The target is the small ribosomal subunit protein bS20 from unclassified Ignavibacteriota.

Target sequence: MANHQSSVKRIRQTKKRNLYNREYKKQVRVAVRAVRESTEYATGMDNLSTAIKVLDRASAKGILHKNNVSRRKSRLSKFIKSLKKD

Starting antibody Fv, with each chain numbered sequentially: VH: QVQLVQSGAEVKKPGASVKLSCKASGYTFTEYYMHWVRQAPGQSLEWLGWIKPKDGKTQYSQKFQDRVTITRDTSARTSYMELSSLRSGDTAVYFCARGHLTRFSTVLNYWGKGTLVTVSS VL: DIQMTQSPDSLAVSLGERATINCKSSQSLLGSSGEINGLAWYQQKPGQPPKVLIYWALIRASGVPDRFSASGSGTDFTLTISSLQAADVAVYYCHQSHSSPYTFGQGTKVEIK

Every structure and every verdict on binding here comes from computation, not from experiment.

The first trial changes light-chain tyrosine 55 to tryptophan and light-chain serine 62 to threonine. This variant is dropped, as it is predicted to bind far worse than the starting design. Light-chain Tyr55, a framework residue, rests against target Thr50 and hydrogen-bonds to it, while light-chain Ser62 only grazes target Lys53. The variant has no reliable predicted placement on the target. Tryptophan is bulkier and lacks tyrosine's hydroxyl, which may matter, but the two replacements cannot be judged separately.

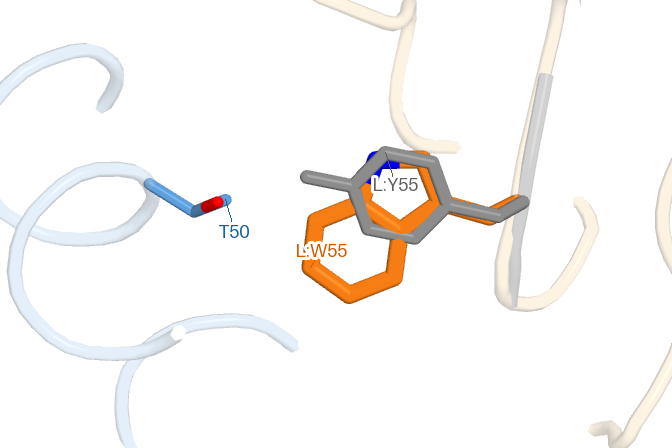
Light-chain tyrosine 55 to tryptophan, with the variant laid onto the earlier pose, showing the old side chain in gray, the new one in orange and target Thr50 in blue. Here and below, any dashes link polar atoms that lie close in one sampled model; the text goes by what most predictions agree on, which may be fewer bonds.

The second trial changes light-chain glutamate 35 to valine, and the model suggests that this leaves affinity far lower than before. Glu35, in CDR-L1, lies against target Arg33 and forms a salt bridge with it. Valine cannot pair with that positive charge. The loss may contribute in this sequence context, although the variant's pose is too uncertain to show what valine does instead.

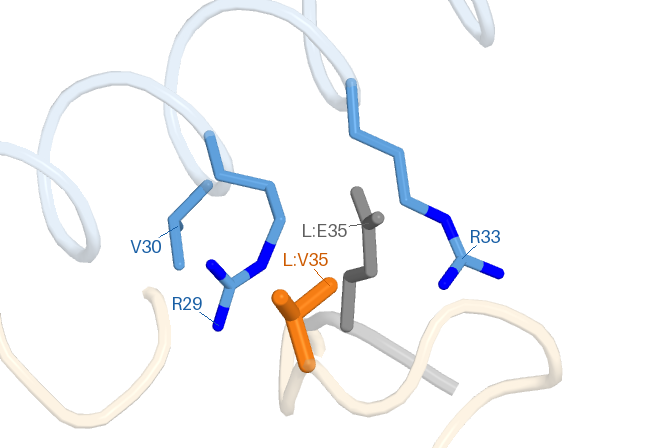
Light-chain glutamate 35 to valine, with target Arg29, Val30 and Arg33.

When light-chain serine 33 to phenylalanine is introduced into the running best, still the starting design, predicted binding is greatly weakened. Light-chain Ser33 touches target Arg33 and hydrogen-bonds to target Glu37. No dependable complex emerges for the variant. A reasonable inference is that a large ring with no hydroxyl is poorly suited to a place beside these charged side chains.

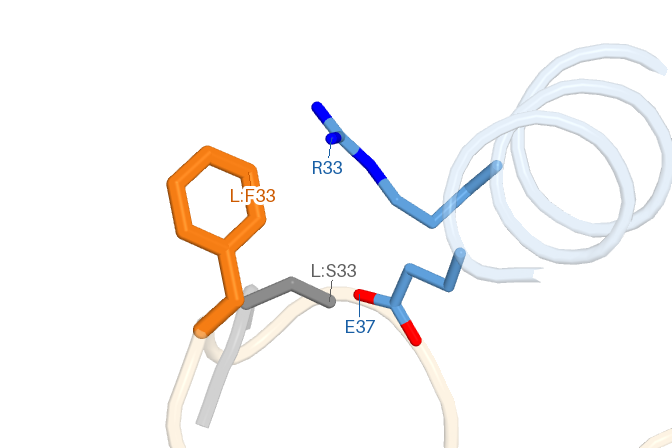
Light-chain serine 33 to phenylalanine, with the variant laid onto the earlier pose beside target Arg33 and Glu37.

The fourth trial combines light-chain serine 33 to glycine with light-chain isoleucine 36 to methionine, likely giving a far poorer binder than the running best. Glycine removes the hydroxyl available to target Glu37 and makes the backbone more flexible. Methionine puts a longer, floppier chain where light-chain Ile36 sits against target Arg33 and Ala34. Either change could be responsible, and the variant cannot be positioned well enough to tell.

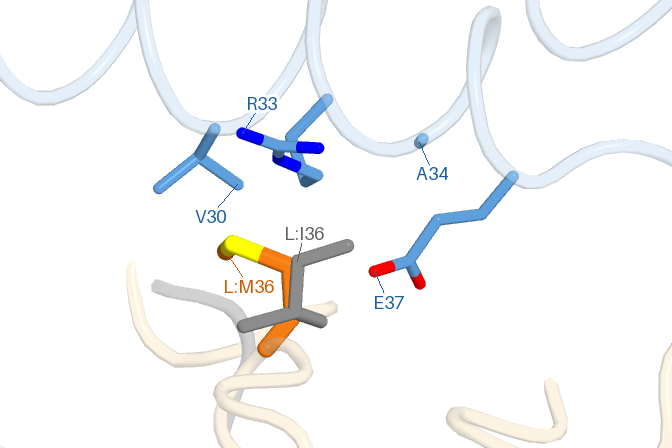
Light-chain isoleucine 36 to methionine, with the variant laid onto the earlier pose near target Val30, Arg33, Ala34 and Glu37.

Carrying light-chain isoleucine 36 to valine and light-chain isoleucine 59 to phenylalanine, the binder is expected to attach much less firmly. Light-chain Ile59, in CDR-L2, leans on target Gln27 and Val30, along the same helix that light-chain Ile36 meets at Arg33 and Ala34. Both replacements stay hydrophobic, yet no trustworthy pose results. This suggests that size and shape matter at one or both sites.

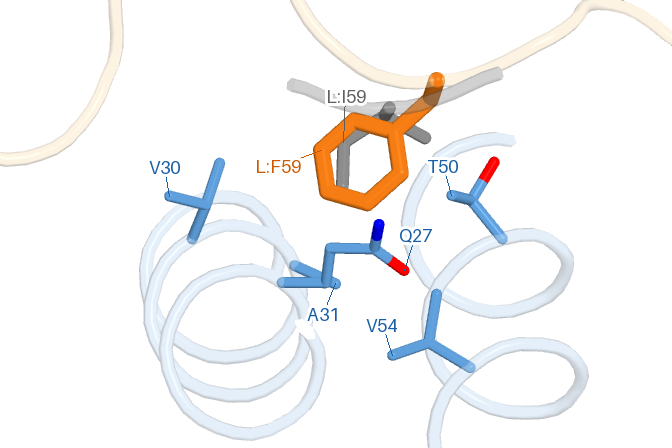
Light-chain isoleucine 59 to phenylalanine, with target Gln27, Val30, Ala31, Thr50 and Val54.

The sixth trial changes light-chain isoleucine 59 to arginine alone. The variant is discarded, with far worse predicted binding. A compact hydrocarbon against target Gln27 and Val30 becomes a long, positively charged side chain, and the model no longer settles on a pose. Burying a charge against valine is costly, and this helix is already rich in lysine and arginine, so both packing and electrostatics plausibly suffer.

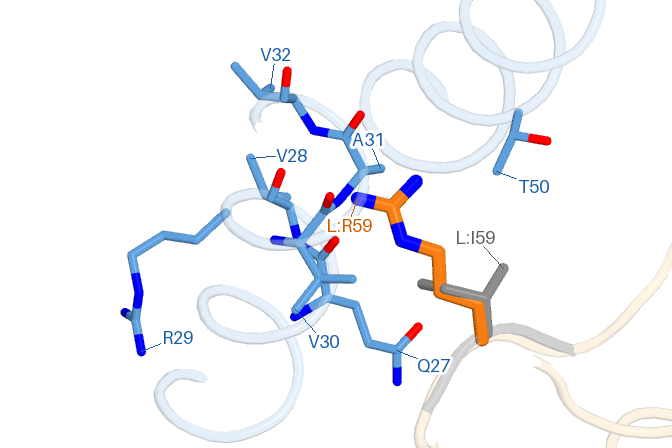
Light-chain isoleucine 59 to arginine, with the variant laid onto the earlier pose among target residues including Gln27, Val30, Ala31 and Thr50.

For light-chain leucine 58 to isoleucine, the model suggests higher affinity than before. Leu58, in CDR-L2, contacts target Lys26, whereas isoleucine keeps that contact and also reaches target Gln27 and Val30. The two side chains are isomers, so the gain probably comes from shape: branching closer to the backbone seems to fit this helix surface more snugly. This variant becomes the running best.

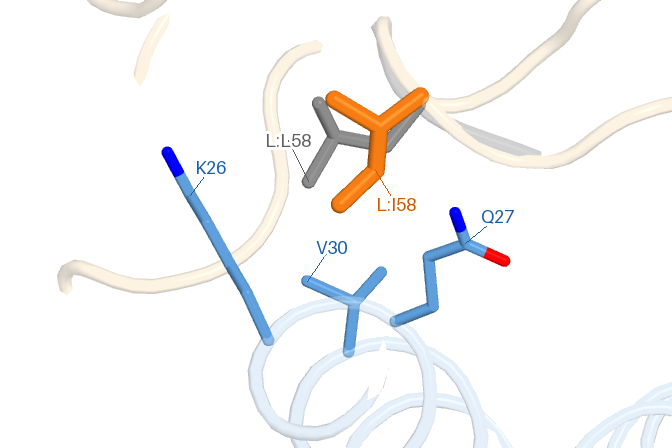
Light-chain leucine 58 to isoleucine, with target Lys26, Gln27 and Val30.

When light-chain isoleucine 36 to glutamate is introduced into the new running best, computed binding is severely weakened. A negative charge near target Arg33 might look attractive, but the isoleucine also covers target Ala34, and the acidic target Glu37 is nearby. The variant has no reliable pose. The likely lesson is that this site needs nonpolar contact, which even arginine offers along its hydrocarbon stem.

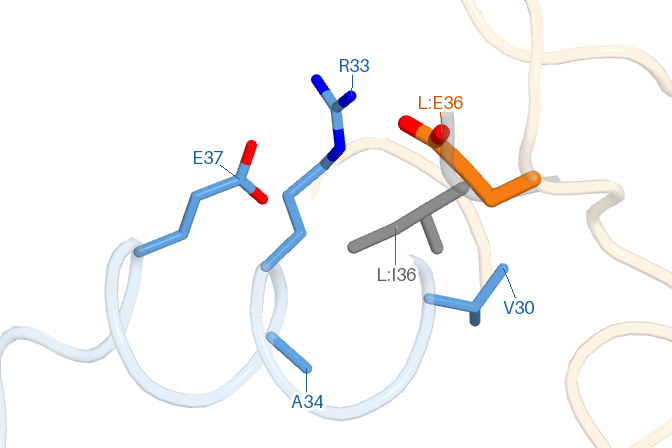
Light-chain isoleucine 36 to glutamate, with target Val30, Arg33, Ala34 and Glu37.

The ninth trial, heavy-chain histidine 100 to proline, likely makes a better binder than the running best. This CDR-H3 residue sits against target Thr43 both before and after, so the contacts do not explain the gain. Proline restricts the backbone and may hold the loop in a shape suited to binding. It is carried forward together with light-chain Ile58.

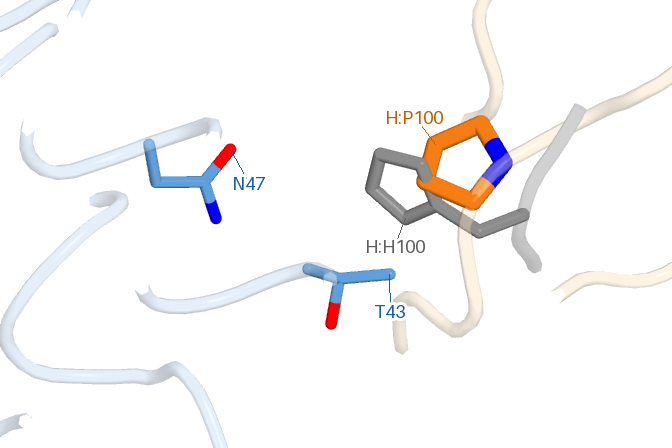
Heavy-chain histidine 100 to proline, with target Thr43 and Asn47.

With light-chain serine 62 to glutamate, the binder is predicted to attach about as firmly as before. Serine scarcely reaches target Lys53, while glutamate forms a salt bridge with it. A new ion pair need not pay off, perhaps because its attraction is offset by the cost of shedding water and ordering flexible side chains. The running best keeps serine.

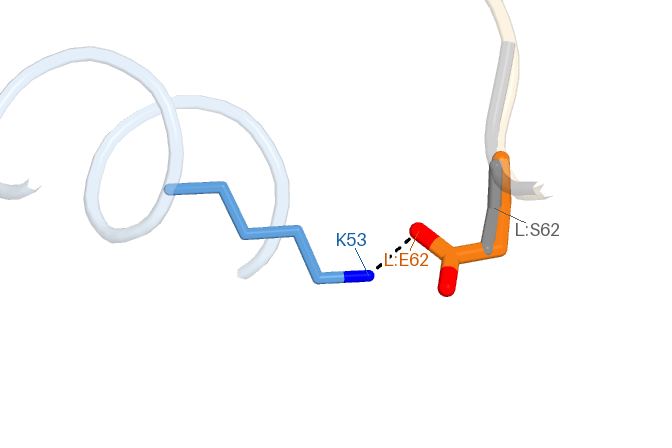
Light-chain serine 62 to glutamate, with target Lys53.

The heavy-chain proline 100 to aspartate variant is rejected, since it is modelled as binding far worse. Proline rests on target Thr43, but aspartate finds no stable partner on the target, and the antibody adopts a different pose. Releasing the backbone constraint could be the cause, as could bringing a negative charge toward a region that includes target Glu40 and Asp46.

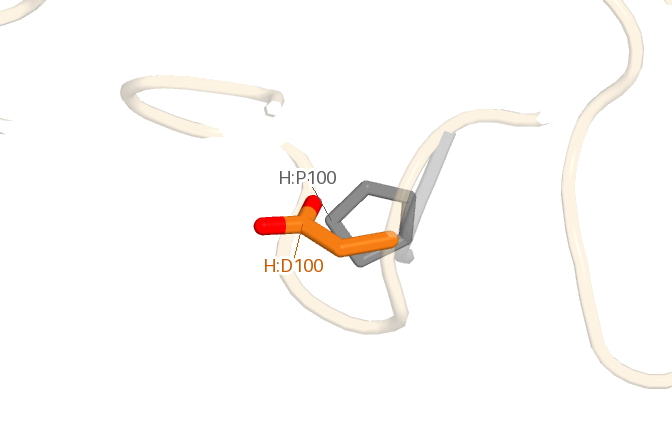
Heavy-chain proline 100 to aspartate, with the old binder laid onto the new pose and no target residue close enough to draw.

The twelfth trial pairs heavy-chain tyrosine 32 to serine with light-chain isoleucine 36 to serine, and the model puts affinity far lower than before. Heavy-chain Tyr32, in CDR-H1, spreads across target Ala42, Thr43 and Asp46 and hydrogen-bonds to Asp46. Serine also has a hydroxyl but lacks the ring's reach. In the light chain, it gives up much of the nonpolar surface facing target Arg33 and Ala34. No convincing pose remains, and the blame cannot be divided.

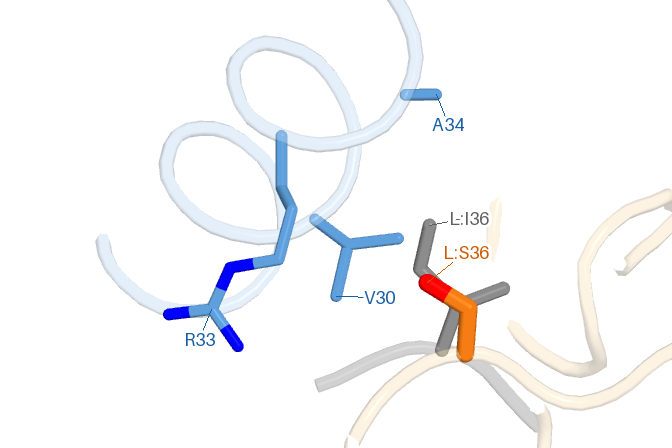
Light-chain isoleucine 36 to serine, with target Val30, Arg33 and Ala34.

When heavy-chain leucine 101 to glutamine and light-chain isoleucine 58 to glutamine enter the running best together, predicted binding is sharply weakened. Heavy-chain Gln101 retains the backbone hydrogen bond to target Thr43 but loses leucine's contact with target Glu40. Light-chain Gln58 still meets target Lys26 and Gln27 but no longer Val30, and the pose shifts. Each polar side chain gives up some packing, so either or both may account for the decline.

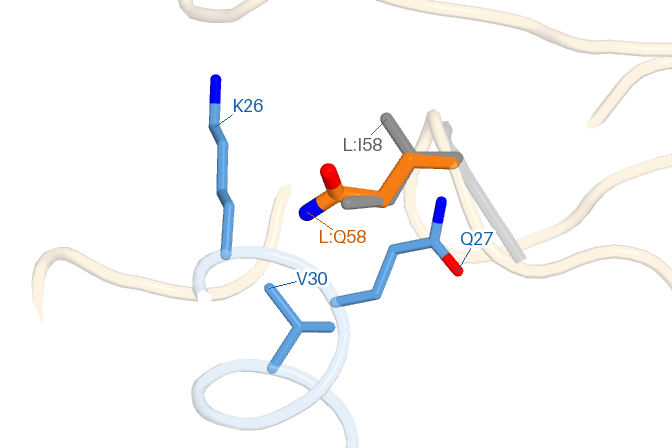
Light-chain isoleucine 58 to glutamine, with target Lys26, Gln27 and Val30.

The fourteenth trial joins heavy-chain leucine 101 to alanine with light-chain glutamate 35 to valine, and the result is likely a better binder than the running best. Heavy-chain Ala101 preserves the contact with target Glu40 and the backbone hydrogen bond to target Thr43. Light-chain Glu35, which at this stage forms a salt bridge with target Arg29 and touches Arg33, gives way to a valine lying against target Arg29, Val30 and Arg33. Elsewhere, heavy-chain Lys54 gains a salt bridge to target Glu40, although heavy-chain Glu31 also comes near that like charge.

Both replacements are carried forward. The same valine fares far worse alone in the starting design, so its effect appears to depend on context. The smaller alanine may let the heavy chain settle differently, but light-chain Ile58 and heavy-chain Pro100 are now present too, and no single replacement can take the credit.

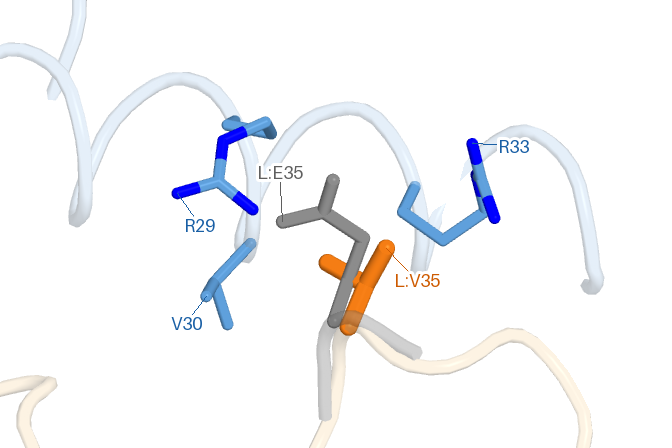
Light-chain glutamate 35 to valine, with target Arg29, Val30 and Arg33.

Given light-chain serine 62 to glutamate in this updated background, the binder is expected to hold the target with roughly equal firmness. Once again a glancing contact with target Lys53 becomes a salt bridge. The same result in two backgrounds suggests that this pairing adds little overall, and serine stays.

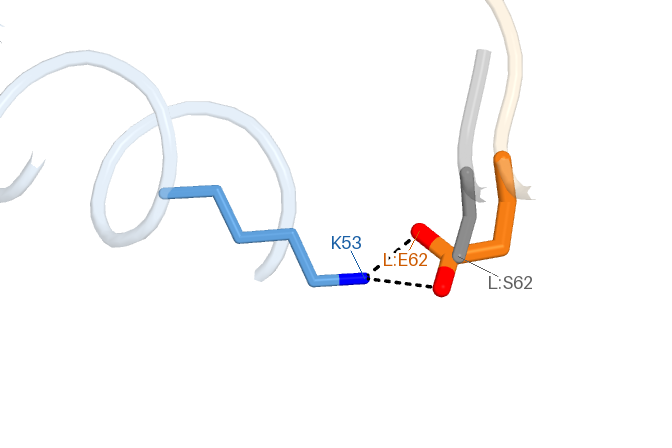
Light-chain serine 62 to glutamate, beside target Lys53.

The heavy-chain alanine 101 to valine variant brings no clear predicted gain or loss. Valine touches target Glu40 and keeps the backbone hydrogen bond to target Thr43, just as alanine does. The salt bridge between heavy-chain Lys54 and target Glu40 disappears, which suggests that it is either dispensable or compensated for. The running best retains alanine.

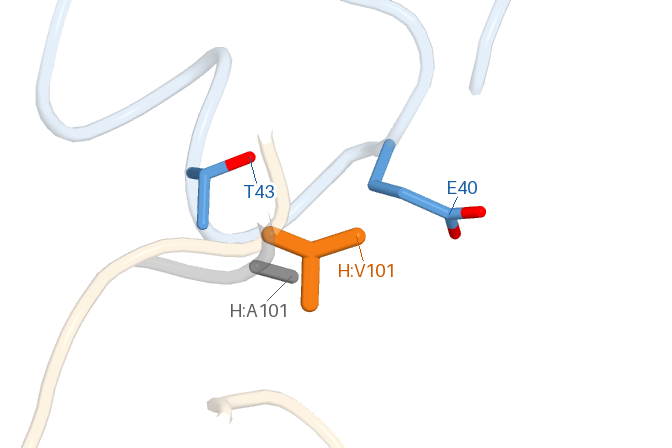
Heavy-chain alanine 101 to valine, with target Glu40 and Thr43.

The model suggests that light-chain isoleucine 59 to threonine leaves affinity lower than before. The antibody takes a different pose, in which threonine only brushes target Asp46 and Asn47 instead of resting on Gln27 and Val30. Threonine branches like isoleucine but is smaller and polar. Together with the arginine result, this points to a need for hydrophobic packing here, and isoleucine stays.

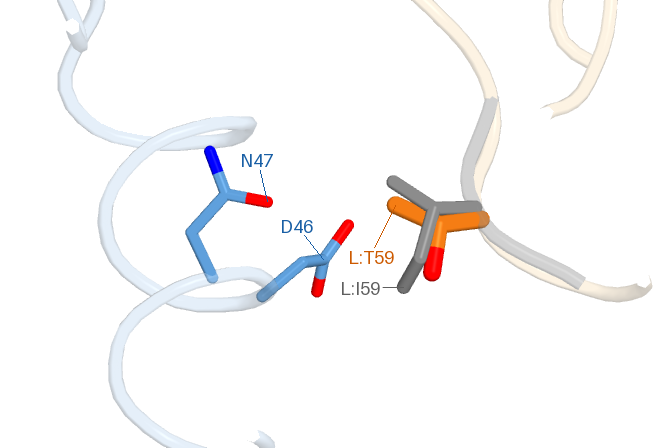
Light-chain isoleucine 59 to threonine, with the old binder laid onto the new pose near target Asp46 and Asn47.

When heavy-chain proline 100 to threonine is introduced into the running best, modelled binding is greatly weakened. The contact with target Thr43 gives way to a faint one with Asp46. As the pose shifts, heavy-chain Glu31 and Tyr32 both leave target Ala42. Light-chain Trp56 gains contact with target Thr50, and heavy-chain Glu31 escapes the like charge of target Glu40, but these evidently do not compensate. Because threonine is neutral, charge alone cannot explain the preference here, and proline's advantage over histidine, aspartate and threonine more plausibly reflects loop shape.

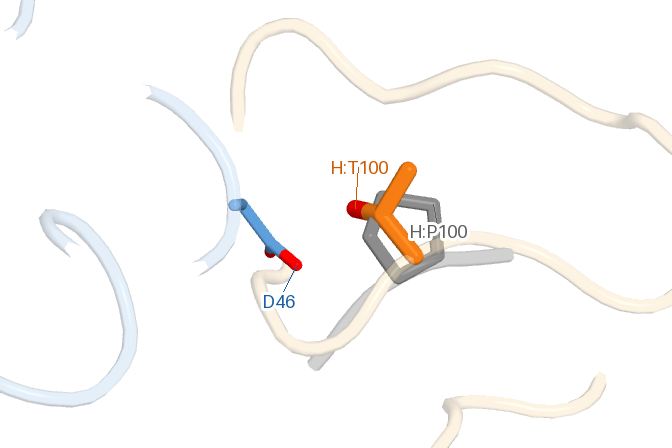
Heavy-chain proline 100 to threonine, with the old binder laid onto the new pose near target Asp46.

The best design overall comes from the fourteenth trial and is predicted to bind far better than the start, with a confidently modelled interface. It carries heavy-chain histidine 100 to proline and leucine 101 to alanine, plus light-chain glutamate 35 to valine and leucine 58 to isoleucine.

Final sequence: VH: QVQLVQSGAEVKKPGASVKLSCKASGYTFTEYYMHWVRQAPGQSLEWLGWIKPKDGKTQYSQKFQDRVTITRDTSARTSYMELSSLRSGDTAVYFCARGPATRFSTVLNYWGKGTLVTVSS VL: DIQMTQSPDSLAVSLGERATINCKSSQSLLGSSGVINGLAWYQQKPGQPPKVLIYWAIIRASGVPDRFSASGSGTDFTLTISSLQAADVAVYYCHQSHSSPYTFGQGTKVEIK

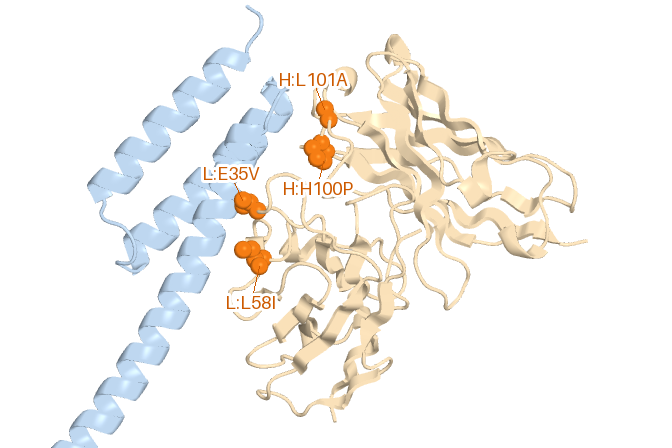
The whole final complex, with the target in pale blue, the binder in pale orange and the side chains that differ from the start as orange spheres.

Along the target helix from Lys26 to Glu37, the predictions favor compact, branched hydrophobic side chains, despite the many charges there. Light-chain Val35, Ile58 and Ile59 gather around target Val30, and light-chain Ile36 covers target Arg33 and Ala34, although the valine is favored only alongside the other retained replacements. Light-chain Trp56, never varied, spans target Val30, Ala34 and Asn47. Around this patch, the predictions favor keeping the hydrogen bonds from light-chain Ser33 to target Glu37 and from light-chain Tyr55 to target Thr50.

Against target Glu40 to Asp46, they favor proline at heavy-chain position 100, followed by a small nonpolar residue, alanine or valine, at a position that makes a backbone hydrogen bond with target Thr43. Heavy-chain Tyr32 appears worth keeping for its bond to target Asp46, though both tyrosines are tested only in paired replacements. The predictions argue against glutamate at light-chain position 36, charged or polar residues at light-chain position 59, a bulky ring at light-chain position 33 and giving up heavy-chain Pro100. An added salt bridge to target Lys53 brings no predicted benefit, and close nonpolar fit and loop shape appear to count for more.